Client: A phenylalanine sits in a loop beside the strands of my target, elongation factor 1-beta from a Candidatus Bathyarchaeota archaeon. My binder is a nanobody, numbered sequentially along its chain.

Target: MRILGGICMGRVMATIRVFPSTTEEDLNLLVESIDAKLPSEARLYTYRREPIAFGIEALILEVIVPEETMGEVLDRVEEAIRSVEGVSEVEVILTRRV

Starting nanobody: QVQLVESGGGLVQTGDSLRLSCAASGRIDSIKVMGWFRQAPGKERELVAAITWSEDITYYADFAKGRFTISRDNAKNMLYLRMSSLKPEDTAVYYCAARSTVLVNGIAYSTTYWGQGTQVTVSS

Predicted starting complex, target first:
Amino acid sequence: MRILGGICMGRVMATIRVFPSTTEEDLNLLVESIDAKLPSEARLYTYRREPIAFGIEALILEVIVPEETMGEVLDRVEEAIRSVEGVSEVEVILTRRV
Amino acid sequence: QVQLVESGGGLVQTGDSLRLSCAASGRIDSIKVMGWFRQAPGKERELVAAITWSEDITYYADFAKGRFTISRDNAKNMLYLRMSSLKPEDTAVYYCAARSTVLVNGIAYSTTYWGQGTQVTVSS
């Protein structure tokens, strides 16, 4: 049952790919910087590394956001991640209810 | 199935600029990343710069930042490396590389193709 304004407290897991600016980026420090800038409605659940090529790795983040405000919150999440020094690009790969 | 041919190397002086070119041919539609590597005598081959083909995201080794620029011309299937403020320690054979990825029955297979290399020598 859904009541006005998303009173149902569903959660969404967003899978986000982050491309670092350098080949030698300390990805653990980058994650710490990202986590510090996430909006209060978002929570970093976990992360992993994704090989690209030539020893270059991207970050894959799993971020939990409220379903009701997912669109607005994810826009703020992307903006926050892009603001971190050491981030070149951000893309949301997929979302799923959790 | 991807062929890469470098050009533009030569002998230059400290502080000079030089532009390397790499012509790609063959199955270039499968290329996901291209890059420049270098190998000095007695050292291992090391990444200089790379560019992701569809996202156009660039990566640079620390020694290259602020001095080297990787770029590409998709219409001509060319990869470039513009090198400025050259130093004697930049002396090396420079190689063009392409990482190709193809799907076979839903499984990704990747191969790296290399050019023949072009010598860059920077005198003091």

Consultant: Every structure and binding change I describe is computed, not observed. Each candidate is compared with the current lead, initially your starting nanobody, for which no binding pose can be predicted with confidence.

Client: What verdict would you give T58L in CDR2?

Consultant: Unfavourable; predicted binding goes down. Neither threonine nor leucine gives a reliable pose, so contacts cannot explain why.

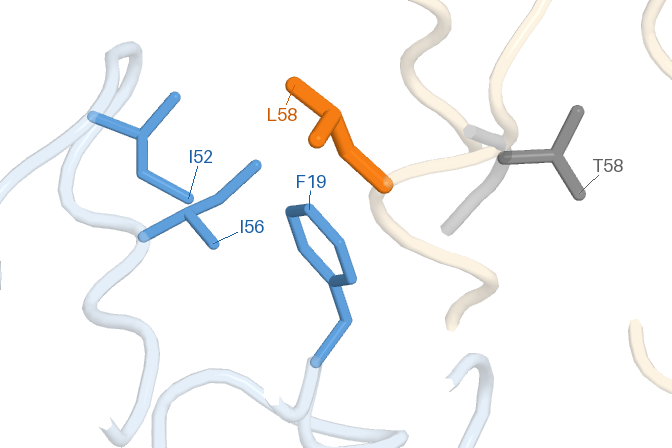
T58L near target Phe19, Ile52 and Ile56, with the old binder overlaid on the new pose (old side chain gray, new orange, target residues blue). These views use one predicted model apiece and draw its polar contacts as dashes; a bond that most other predictions lack is treated as absent in the text.

Client: Would T112I in CDR3 leave binding unaffected?

Consultant: No, predicted binding drops. Isoleucine trades a hydroxyl for more hydrocarbon, but the placement stays too uncertain to interpret.

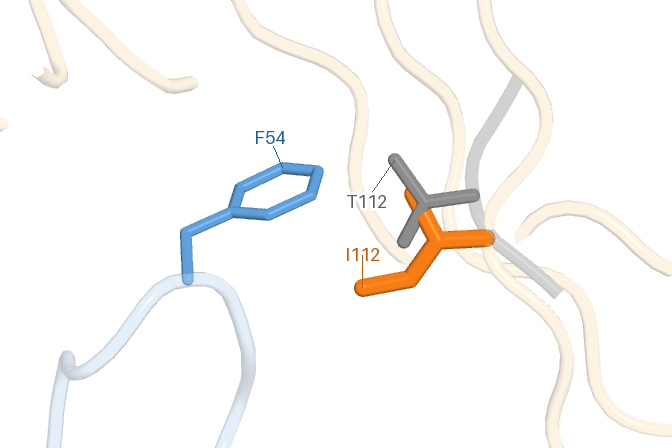
T112I with target Phe54.

Client: What is the expected outcome of R99V/T112Y, both in CDR3?

Consultant: Probably unchanged binding. Removing a charge and adding a ring leaves the pose unresolved, and the starting nanobody remains the current lead.

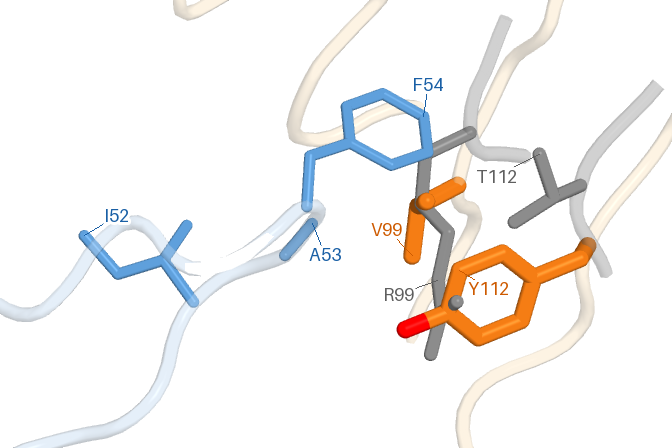
R99V/T112Y with target Ile52, Ala53 and Phe54.

Client: Should I prioritize A97W, at the base of CDR3?

Consultant: No, predicted binding falls. Tryptophan needs far more room than alanine, though without a dependable pose I cannot point to a clash.

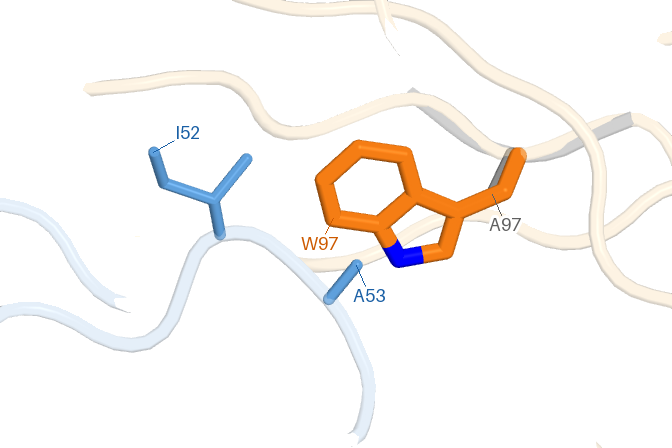
A97W near target Ile52 and Ala53, with the old binder overlaid on the new pose.

Client: Is Y59D in CDR2 a gain-of-affinity edit?

Consultant: No, it reduces predicted affinity. A short acid replaces an aromatic ring, with no trustworthy contacts on either side of the comparison.

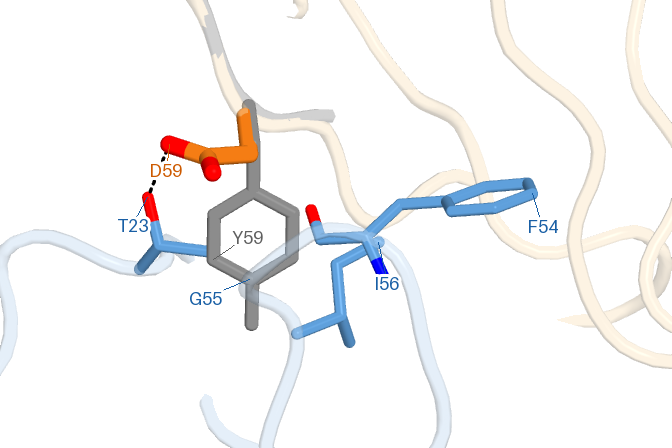
Y59D near target Thr23, Phe54, Gly55 and Ile56, with the old binder overlaid on the new pose.

Client: How does E55F in CDR2 alter the interaction?

Consultant: The modelled interaction is enhanced, and a credible pose emerges. Binder Phe55 rests against target Phe19 and Glu91. A ring plausibly suits that aromatic neighbour, whereas the old glutamate would face another acid. This candidate becomes the current lead.

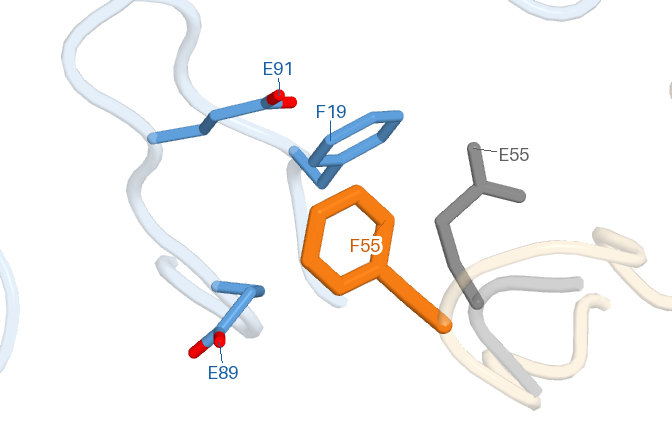
E55F with target Phe19, Glu89 and Glu91.

Client: What is your verdict on G35R/T58Y, in CDR1 and CDR2?

Consultant: Strongly unfavourable; predicted binding goes far down. Binder Gly35 and Thr58 only graze target Phe54 and Ser21, respectively, and enlarging both leaves no reliable pose. Arginine may crowd the target's ring, but the two effects cannot be separated.

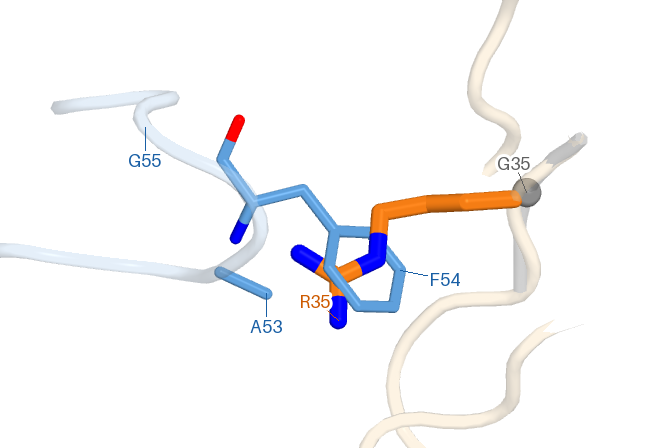
G35R near target Ala53, Phe54 and Gly55, with the variant overlaid on the earlier pose.

Client: Does V33Y/R99V leave binding unaffected?

Consultant: No, predicted binding drops. Val33 in CDR1 and Arg99 in CDR3 both lie against target Ala53 and Phe54. With one enlarged and the other shortened, the pose becomes uncertain, perhaps because their fit around that loop is disturbed.

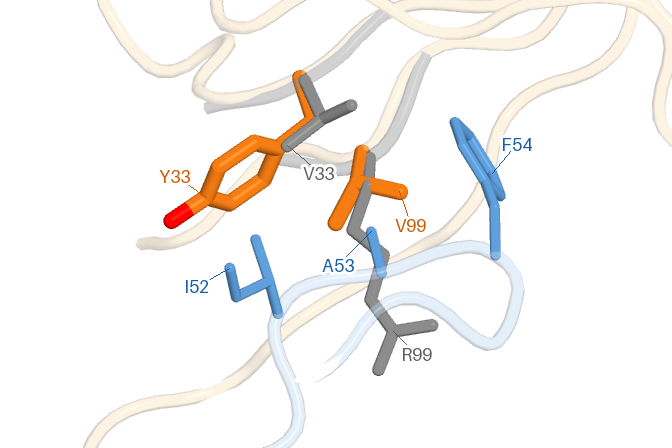
V33Y/R99V near target Ile52, Ala53 and Phe54, with the variant overlaid on the earlier pose.

Client: What do you expect from S54K in CDR2?

Consultant: Probably improved binding. The serine has no lasting contact, while the longer, positive lysine forms a salt bridge with target Glu91, the likely source of the gain. Binder Tyr59 also picks up a hydrogen bond to the backbone of target Pro20. S54K joins the current lead.

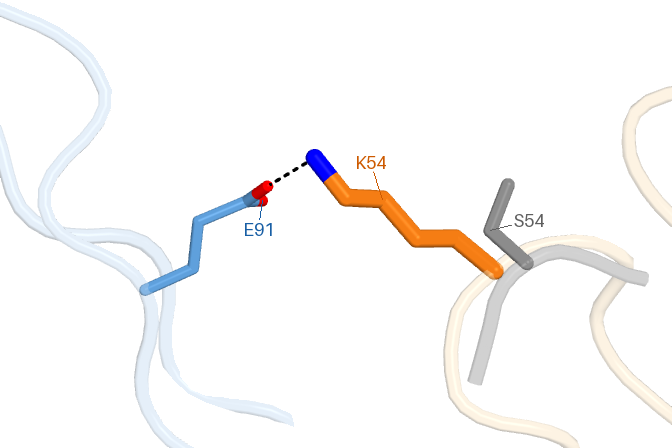
S54K with target Glu91.

Client: Should I prioritize T52I/R99F?

Consultant: Yes, predicted binding rises. In CDR2, binder Thr52 makes no consistent contact, but isoleucine there reaches target Phe19. Binder Phe99 keeps the arginine's contacts with target Ala53 and Phe54, now through an uncharged ring. Both plausibly suit this hydrophobic surface, though neither can take sole credit. Both are carried forward.

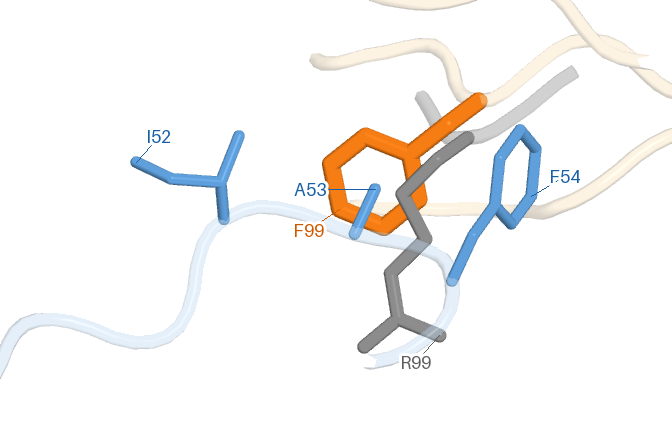
R99F with target Ile52, Ala53 and Phe54.

Client: Does G35A/A50S gain affinity?

Consultant: No, predicted affinity falls. Binder Ala35 meets target Phe54 more fully than glycine does. In CDR2, Ala50 brushes target Phe54 and Ile56, while serine brushes only Ile56, which binder Ile52 now also contacts. Added contact is evidently no guarantee: the methyl may crowd the ring, or the hydroxyl may suit these oily surroundings poorly.

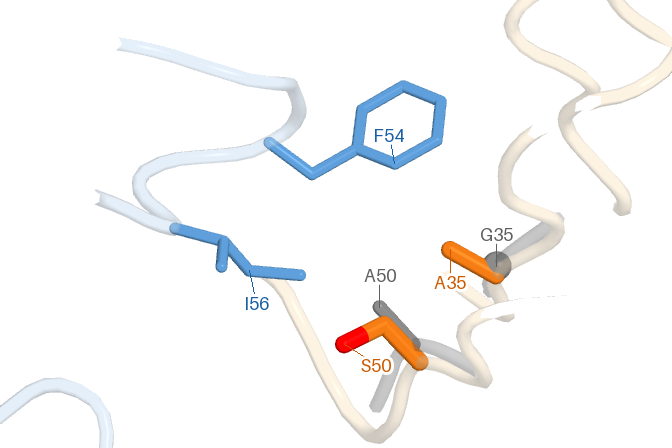
G35A/A50S with target Phe54 and Ile56.

Client: How does A97W/A98V in CDR3 alter the interaction?

Consultant: The modelled interaction is greatly diminished, and the pose shifts. Binder Ala97 sits against target Phe54, but tryptophan meets target Ile52, Ala53 and Ile56 instead. Val98 loses the alanine's faint touch on Phe54. Binder Val33 moves from target Ala53 and Phe54 to Phe19 and Ile52, and binder Lys32 replaces Lys54 as the partner of target Glu91. Since A97W also fares worse alone, I suspect excess bulk.

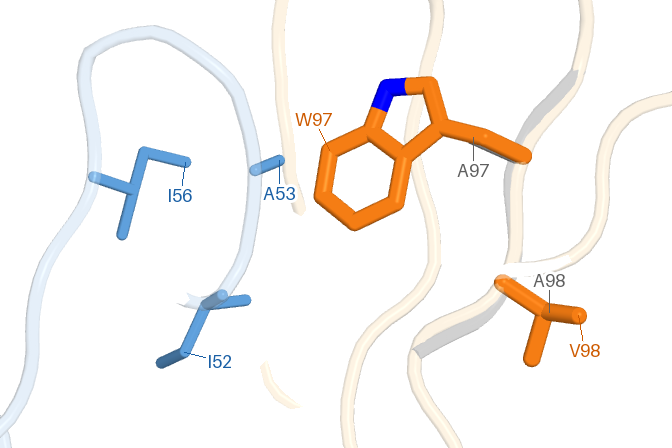
A97W/A98V near target Ile52, Ala53 and Ile56, with the old binder overlaid on the new pose.

Client: What verdict does Y59L get?

Consultant: Unfavourable; predicted binding goes down. Binder Tyr59 hydrogen-bonds to the backbone of target Pro20 and lies along Thr22, Thr23 and Ile56, whereas leucine only rests on Pro20. Binder Leu47 and Ile52 find new contacts, but the salt bridge goes, as do binder Phe55's contact with target Glu89 and binder Thr112's with target Phe54. With aspartate also worse, this position seems to want both ring and hydroxyl.

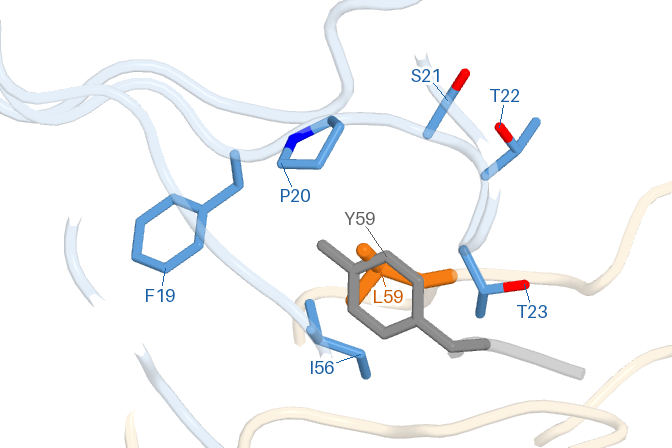
Y59L with target Phe19, Pro20, Ser21, Thr22, Thr23 and Ile56.

Client: Would K32Y/T58H leave binding unaffected?

Consultant: No, predicted binding rises. In CDR1, Lys32 has no stable partner, while tyrosine lays its ring against target Ile52. Binder His58 just skims target Ser21, as threonine does. The new packing is the more visible explanation, but no candidate isolates it. Both edits enter the current lead.

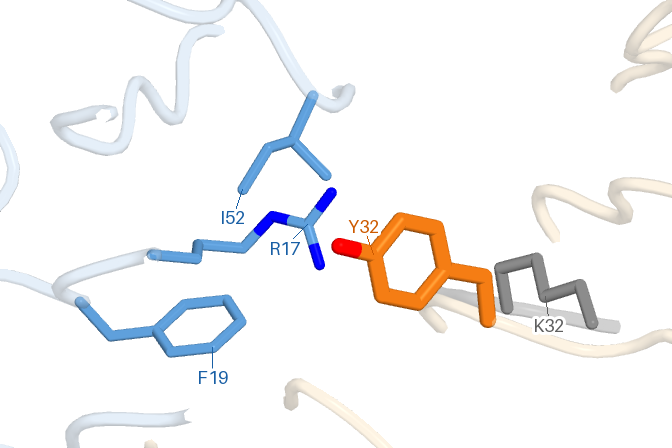
K32Y with target Arg17, Phe19 and Ile52.

Client: What is the expected outcome of Y32L/V33T?

Consultant: Probably diminished binding. Leucine loses the tyrosine's contact with target Ile52. Threonine still meets target Ala53 and Phe54, but brings a hydroxyl to a nonpolar spot. Binder Thr112 also loses Phe54. Either edit could be responsible.

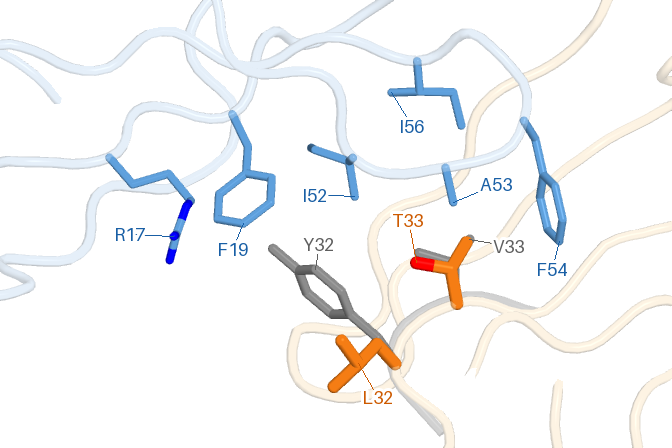
Y32L/V33T with target Arg17, Phe19, Ile52, Ala53, Phe54 and Ile56.

Client: Should I prioritize S100A/V104T in CDR3?

Consultant: There is no particular reason to; predicted binding is about the same. Neither position holds a contact with the target before or after, which probably explains the indifference. The current lead stands.

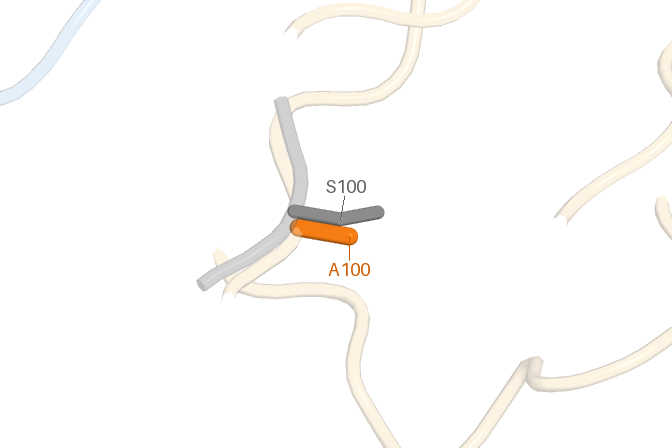
S100A, with no target residue close enough to be drawn.

Client: Is F55R/F99I a gain in affinity?

Consultant: No, it sharply reduces predicted affinity. Binder Phe55 covers target Phe19, Glu89 and Glu91, and binder Phe99 covers target Ile52, Ala53 and Phe54. Replacing both rings leaves no convincing pose, even though arginine might seem a match for those glutamates. Lost packing is the likely cause, but I cannot apportion it.

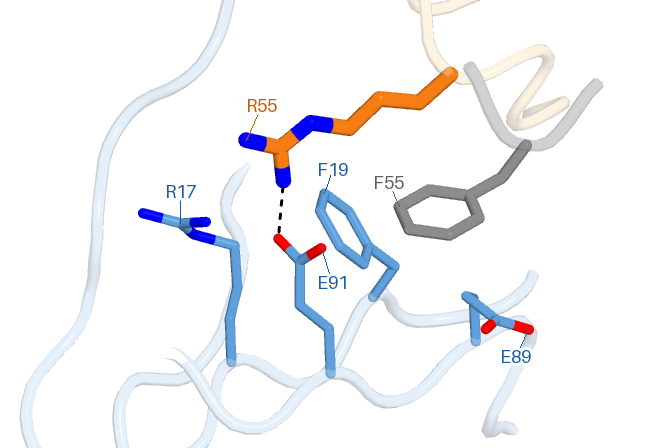
F55R with target Arg17, Phe19, Glu89 and Glu91.

Client: Which design comes out best overall?

Consultant: The one carrying K32Y/T52I/S54K/E55F/T58H/R99F. It is predicted to bind far better than the start, with a confidently modelled interface.

Final nanobody: QVQLVESGGGLVQTGDSLRLSCAASGRIDSIYVMGWFRQAPGKERELVAAIIWKFDIHYYADFAKGRFTISRDNAKNMLYLRMSSLKPEDTAVYYCAAFSTVLVNGIAYSTTYWGQGTQVTVSS

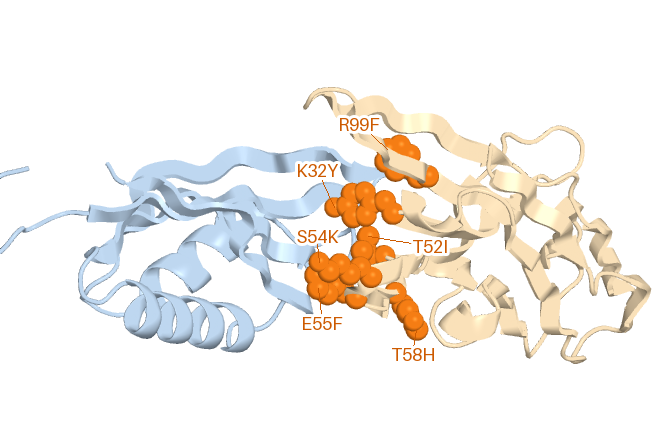
The whole final complex, with the target pale blue, the binder pale orange and the side chains that differ from the start as orange spheres.

Client: So what does this target want from a binder?

Consultant: The predictions favor a close, largely hydrophobic fit around two target phenylalanines. Target Phe54 is surrounded by binder Val33, framework Phe37, Ala97, Phe99 and Thr112, with binder Tyr32 and Phe99 covering nearby target Ile52. Target Phe19 takes binder Ile52, Phe55 and Ile57. On the polar side, they favor lysine at binder position 54 for target Glu91, and tyrosine at 59 for the backbone of target Pro20.

They favor keeping binder positions 35 and 97 small, 33 and 50 compact and nonpolar, and 32, 55 and 99 aromatic, though much of that rests on paired edits. Binder Asp62 lies near the like-charged target Glu24, a possible repulsion that no candidate tests. What they disfavor is bulk or new polarity beside target Phe54, and giving up the rings that spread across several target residues.